Student: The target is a DUF1311 domain-containing protein from Alphaproteobacteria.

Target sequence: MLLPRVLAAGAPVWNCADPQVQQEIHRADKALNAQWKLASEEMKRRDERDGKPMDGRSGHMATPLAAQRAWLKLRDAHCQLDGYLFRAGSMEPLIVATCRTSLTEARTKQLQDLIEQQ

Starting minibinder: EKPTEEEMKELIKEAKDLPTFRRAAKFFYQFQKEYYDEASEEEKKEFKKQFKKLKKIIKKLLKKEQ

Structure prediction before any mutation:
Amino acid sequence: MLLPRVLAAGAPVWNCADPQVQQEIHRADKALNAQWKLASEEMKRRDERDGKPMDGRSGHMATPLAAQRAWLKLRDAHCQLDGYLFRAGSMEPLIVATCRTSLTEARTKQLQDLIEQQ
Amino acid sequence: EKPTEEEMKELIKEAKDLPTFRRAAKFFYQFQKEYYDEASEEEKKEFKKQFKKLKKIIKKLLKKEQ
């Protein structure tokens, strides 16, 4: 596979503007959104099947949407921490990007595992 | 001074439980395979400097159980 080049300032491969780096982020985000839709639909089906109140009121303080929003904030903060290991260097943006991709892929697997248990 | 292909492959393998840094190491491996020999001397110097830093951080993180 040919790696697209960014030749500005002599830092092409660790520049987060590299198209391959951005493509990996995009793929991970798309996969998460698709999995989130599947997980949400499955949770709706379980609520309807089980005969509980249709609004899912049990545990309203920990709704799946609230959990997903909290996870997004945690992801971004954690990736800033990982990037700080390379602060003052040309690699910080790359590390932030690879962290975002990796944590997003892990969350997609968590959501997949969640609905596969039942 | 220049990291060998074998050294880079080994680092990627060692970082299997550090996905953020494993991905970064894979990008370094691609750069060496496809661009390094034709890169400017400034780019080669930056590559070697940043690879050493990435390697140190991976090794430090793998030693957390001290």

Tutor: All structures and binding effects discussed here are computed predictions, not measurements.

Student: What happens with the binder mutations Y35D and I57V?

Tutor: The modelled interaction gets stronger, and this becomes the running best. Y35, in the binder's second helix, rests against target R5, whereas D35 has no steady partner. In the third helix, V57 keeps target F86 but gives up L85. These lost contacts don't explain the gain, and neither mutation can be credited alone.

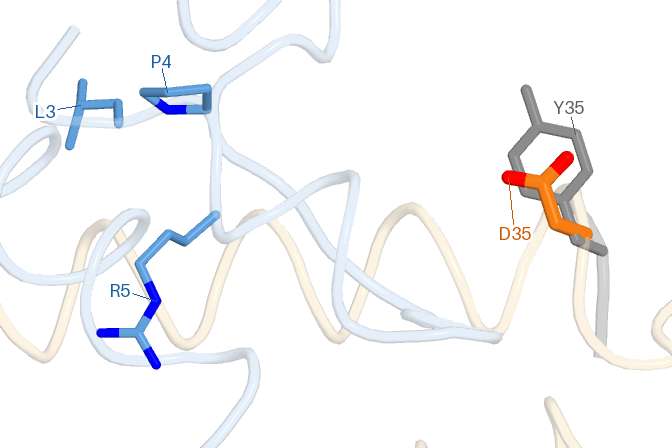
Y35D near target L3, P4 and R5, with the old side chain gray, the new one orange and the target blue. Throughout, dashed lines are the polar contacts of just the one model drawn; only those that persist from model to model count as bonds in the text.

Student: What does T20A do?

Tutor: The predicted interaction stays about the same, so T20 remains. Alanine at this second-helix position loses the packing against target T98 but still touches C99 and keeps the hydrogen bond to T98. That bond uses the binder's backbone, which may explain why the smaller side chain is tolerated.

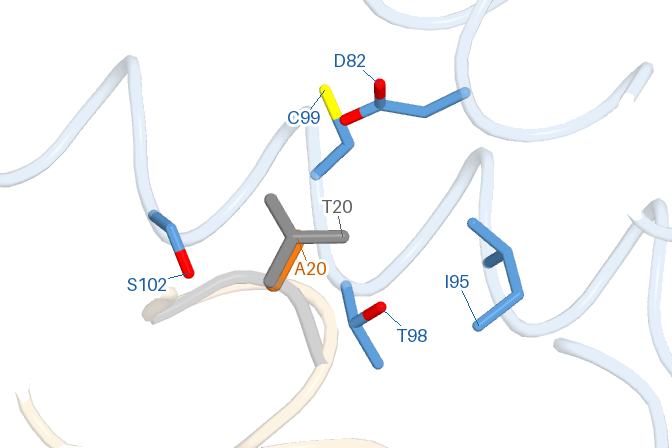
T20A beside target I95, T98 and C99.

Student: And P19H with F27D?

Tutor: The modelled interaction becomes far weaker, and both are dropped. In the second helix, P19 only grazes target S102, but F27 lies across Q20, V21, E24 and T98. The variant has no reliable placement on the target. Swapping a broad ring for a short, charged group beside target E24 is a plausible cause, though P19H may contribute.

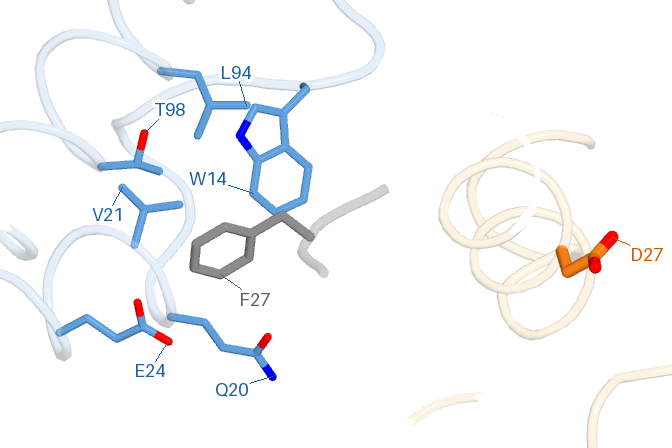
F27D overlaid on the earlier pose, near target Q20, V21, E24 and T98.

Student: How about F21V and F27Y?

Tutor: This pair also makes the predicted interaction far weaker. F21, in the second helix, normally nestles among target D82, L85, F86 and I95. Valine may be too short to fill that space, while tyrosine adds a hydroxyl that position 27 may not accommodate. With no dependable bound structure, the two effects can't be separated.

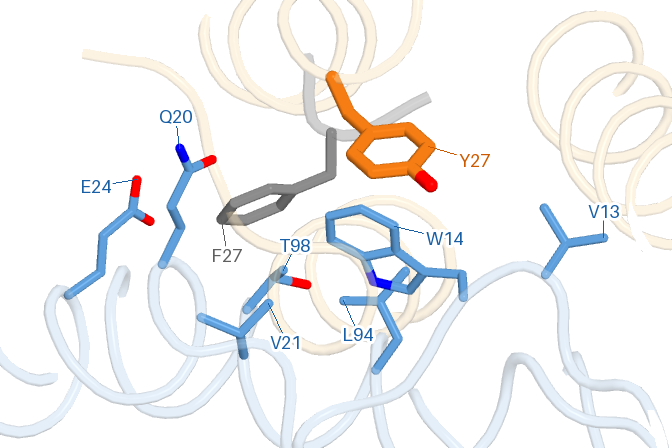
F27Y overlaid on the earlier pose, near target Q20, V21, L94 and T98.

Student: What about F21H alone?

Tutor: It greatly weakens the modelled interaction, leaving the binder without a convincing position. Here the loss belongs to one mutation. Histidine keeps a ring but is smaller and more polar, so I infer that the patch around target L85, F86 and I95 needs a large hydrophobic partner.

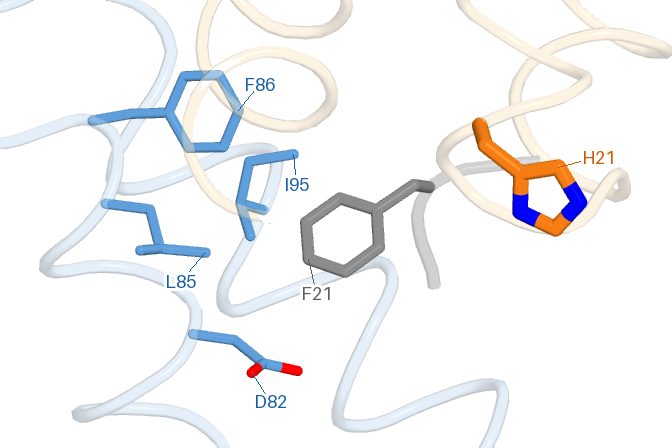
F21H overlaid on the earlier pose, among target D82, L85, F86 and I95.

Student: What comes of P19Y with F28L?

Tutor: The computed interaction is much weaker. F28, in the second helix, presses against target M91, and leucine may cover it less well. Tyrosine could also crowd the spot near target S102 where P19 sits. No clear binding arrangement emerges to distinguish these possibilities.

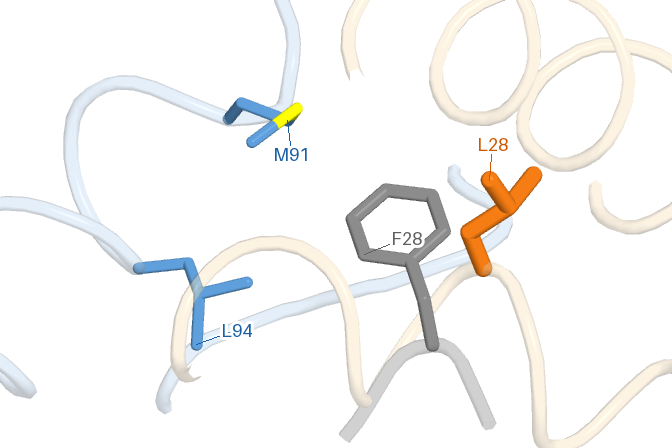
F28L overlaid on the earlier pose, beside target M91 and L94.

Student: And F27L together with F28R?

Tutor: Again the modelled interaction gets far weaker, with no trustworthy placement. The binder loses both the ring spanning target V21 and T98 and the ring against M91. Leucine offers less surface, and arginine brings charge to a hydrophobic contact, so either could be responsible.

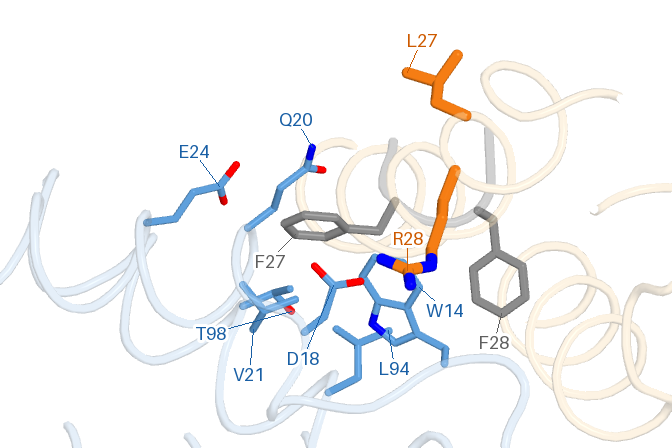
F27L and F28R overlaid on the earlier pose, near target W14, V21, L94 and T98.

Student: What does K53R bring?

Tutor: Little changes in the predicted interaction, and K53 stays. In the third helix, both long side chains lean on target F86. Arginine adds a hydrogen bond to the backbone of target R87, but an extra bond need not bring a net gain.

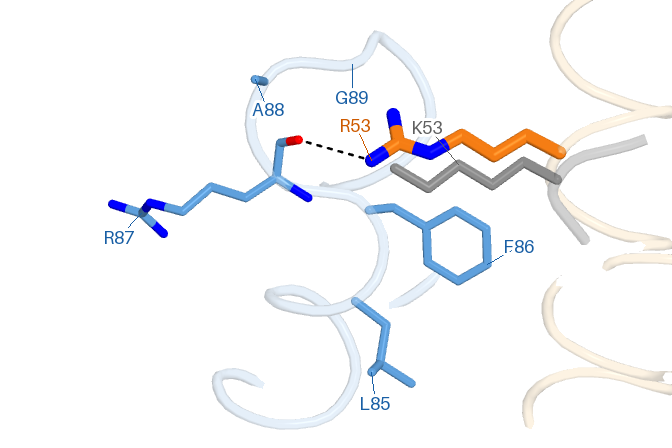
K53R beside target F86 and R87.

Student: What about M8F?

Tutor: The modelled interaction is essentially unchanged, so it isn't kept. Position 8 lies in the binder's first helix, where neither side chain makes steady contact with the target.

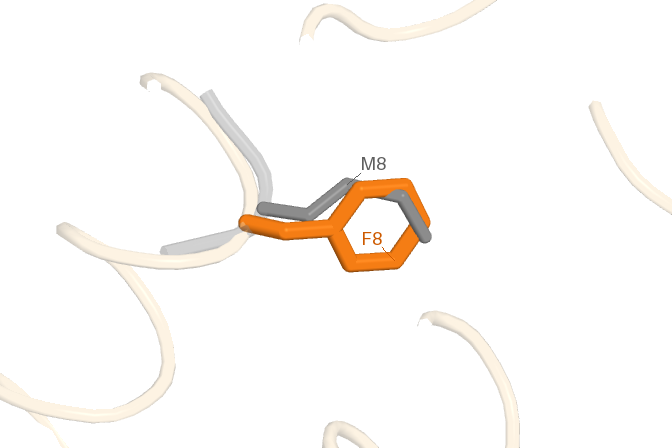
M8F, with no target residue close enough to be drawn.

Student: How does F31D fare?

Tutor: It strengthens the predicted interaction and joins the running best. F31, in the second helix, touches target V13. D31 instead sits against L2 and L3 and hydrogen-bonds to their backbone, as a carboxylate can with exposed amide groups. Binder F27, D35 and E46 also pick up target L2, L3 and P4, respectively. The gain plausibly comes from engaging this N-terminal loop.

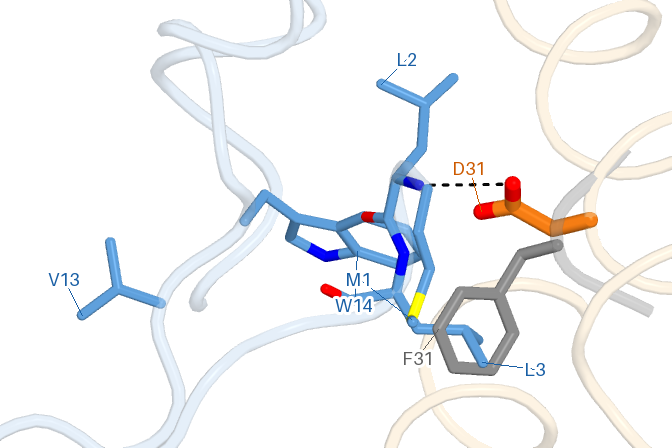
F31D near target L2, L3 and V13.

Student: What happens with P19Y and Q50Y?

Tutor: The modelled interaction gets far weaker, and neither is kept. In the running best, P19 makes a backbone hydrogen bond with target S102, and third-helix Q50 fits against W14 and M91. A bulky ring might crowd either site, but the variant's placement is too uncertain to tell.

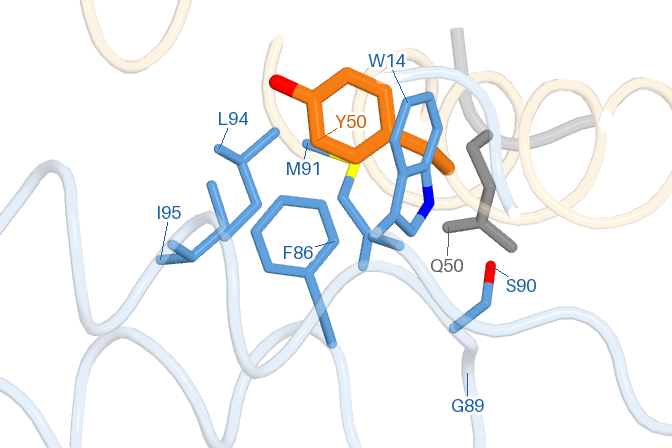
Q50Y overlaid on the earlier pose, near target W14, S90 and M91.

Student: And P19K with K53M?

Tutor: The result is a much weaker predicted interaction, with no settled pose. Methionine could in principle lean on target F86 as K53 does, though it lacks the charge. Every variant replacing P19 so far fares badly, hinting that its compact, rigid ring matters, but each carries a second mutation.

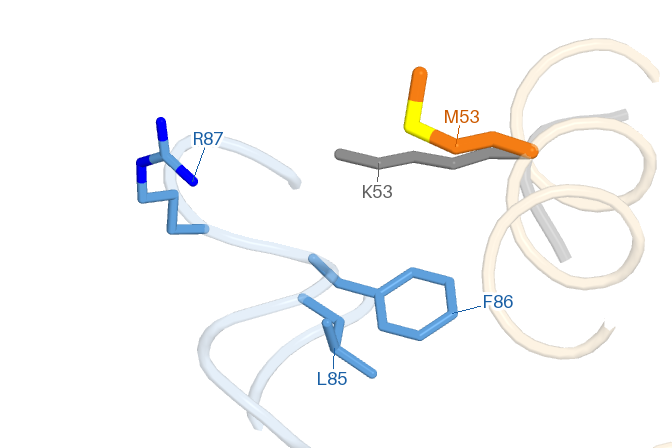
K53M overlaid on the earlier pose, beside target L85, F86 and R87.

Student: What do Q30D and V57H do?

Tutor: They weaken the modelled interaction and are set aside. Q30, in the second helix, hydrogen-bonds to target Q20, whereas the shorter D30 loses that bond and only brushes M1. H57 still meets target F86. Elsewhere, binder P19 and T20 gain contacts with target S102, but R23 loses its hydrogen bond there, and F21 loses target D82 and L85. This suggests a poorer seating, which either mutation could cause.

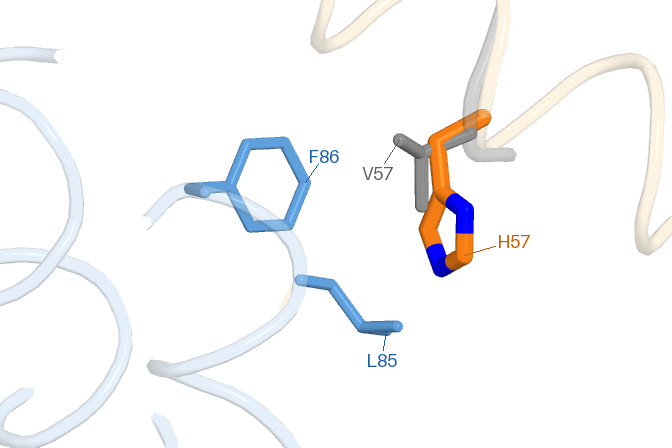
V57H beside target L85 and F86.

Student: How about Q30V with L54H?

Tutor: The computed interaction weakens sharply, and no credible complex emerges. Valine's side chain cannot reproduce the hydrogen bond to target Q20. Histidine puts a polar ring where third-helix L54 meets target F86 and M91. Both changes could cost something.

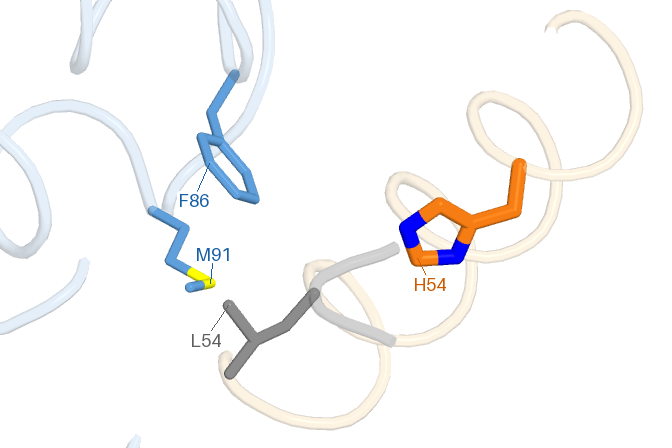
L54H overlaid on the earlier pose, beside target F86 and M91.

Student: And E43Y with L54V?

Tutor: The modelled interaction is far weaker here too, without a reliable pose. E43, in the third helix, only skims target P4 and R5, and tyrosine may be awkward there. Valine is hydrophobic but may be too short to bridge target F86 and M91. Both variants at 54 fit a preference for leucine, though neither isolates it.

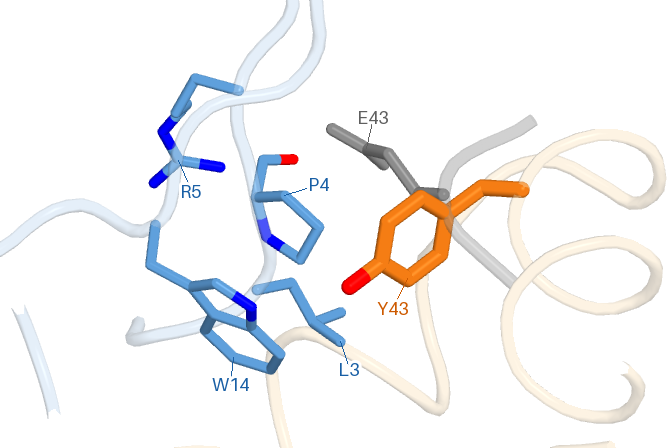
E43Y overlaid on the earlier pose, near target P4, R5 and W14.

Student: What about Q30K and E65A?

Tutor: The predicted interaction gets stronger, and both enter the running best. K30 keeps the hydrogen bond to target Q20, lies against L2 and adds a salt bridge with D18. Binder E46 gains target W14, although F27 loses L2 and D31 loses its hydrogen bond to L2. Position 65, late in the third helix, has no steady target contact before or after. Lysine's reach and positive charge are the likelier explanation, but E65A may contribute.

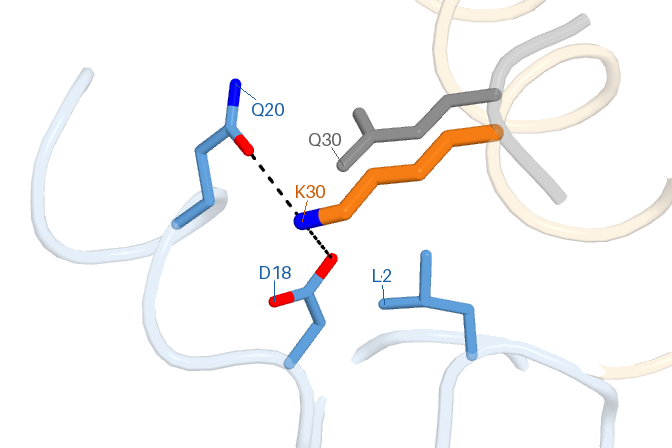
Q30K with target L2, D18 and Q20.

Student: What does E46D change?

Tutor: The modelled interaction holds about level, so E46 stays. Both acids at this third-helix position touch target W14 and hydrogen-bond to S90. Aspartate adds contact with V13 and a bond to the W14 backbone, with no clear benefit.

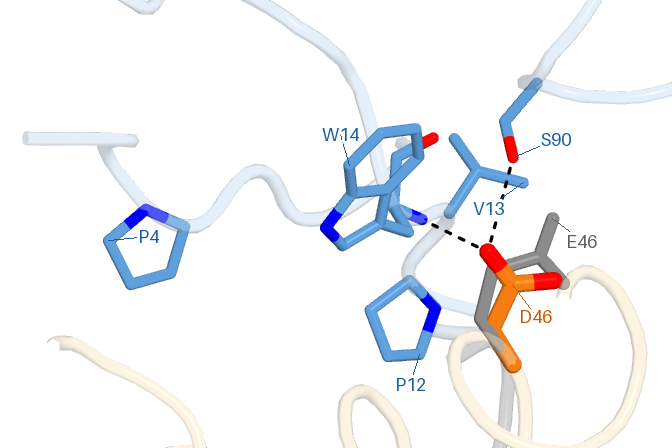
E46D near target V13, W14 and S90.

Student: And A24E?

Tutor: It makes the predicted interaction far weaker and is discarded. A24, in the second helix, lightly touches target L94, I95 and T98, while the glutamate variant finds no convincing placement. A larger, charged side chain probably cannot fit this mostly hydrophobic gap, so light contact need not mean spare room.

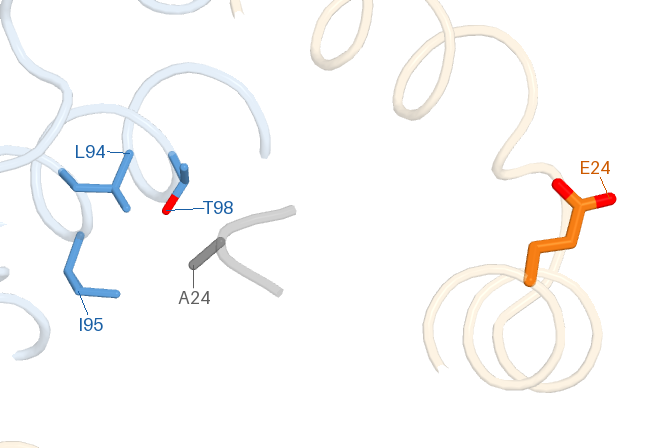
A24E overlaid on the earlier pose, facing target L94, I95 and T98.

Student: Which design comes out best overall?

Tutor: The one carrying Q30K, F31D, Y35D, I57V and E65A. Its modelled interaction is far stronger than the starting design's, and its interface is predicted with confidence.

Final sequence: EKPTEEEMKELIKEAKDLPTFRRAAKFFYKDQKEDYDEASEEEKKEFKKQFKKLKKVIKKLLKKAQ

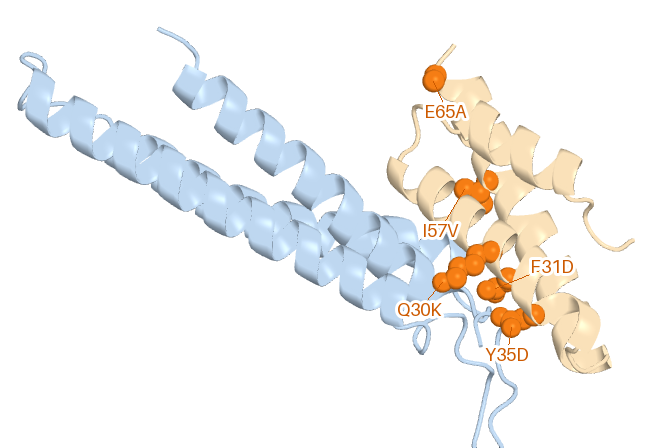
The final complex, with the target pale blue, the binder pale orange and side chains that differ from the start as orange spheres.

Student: So what does this target want from a binder?

Tutor: The predictions favor a hydrophobic center on the binder's second and third helices. F21 meets target L85, F86 and I95, F27 covers V21, L94 and T98, and F28 meets W14 and M91. Binder F47, Q50, K53, L54 and V57 extend that surface across target W14, M91 and F86. The evidence is clearest for phenylalanine at 21 and for the small A24, while support for P19, F27, F28 and L54 comes from paired mutations.

Around this center, the predictions favor well-placed polar groups. Binder R23 pairs with target E24 and E105, K30 reaches D18 and Q20, an acid at 46 bonds to S90, and D31 lies against the N-terminal loop. Binder positions 19 and 20 supply backbone hydrogen bonds to target S102 and T98. The changes to avoid are shrinking the central hydrophobic side chains or making them polar, putting a bulky charge at 24 and, less certainly, replacing P19.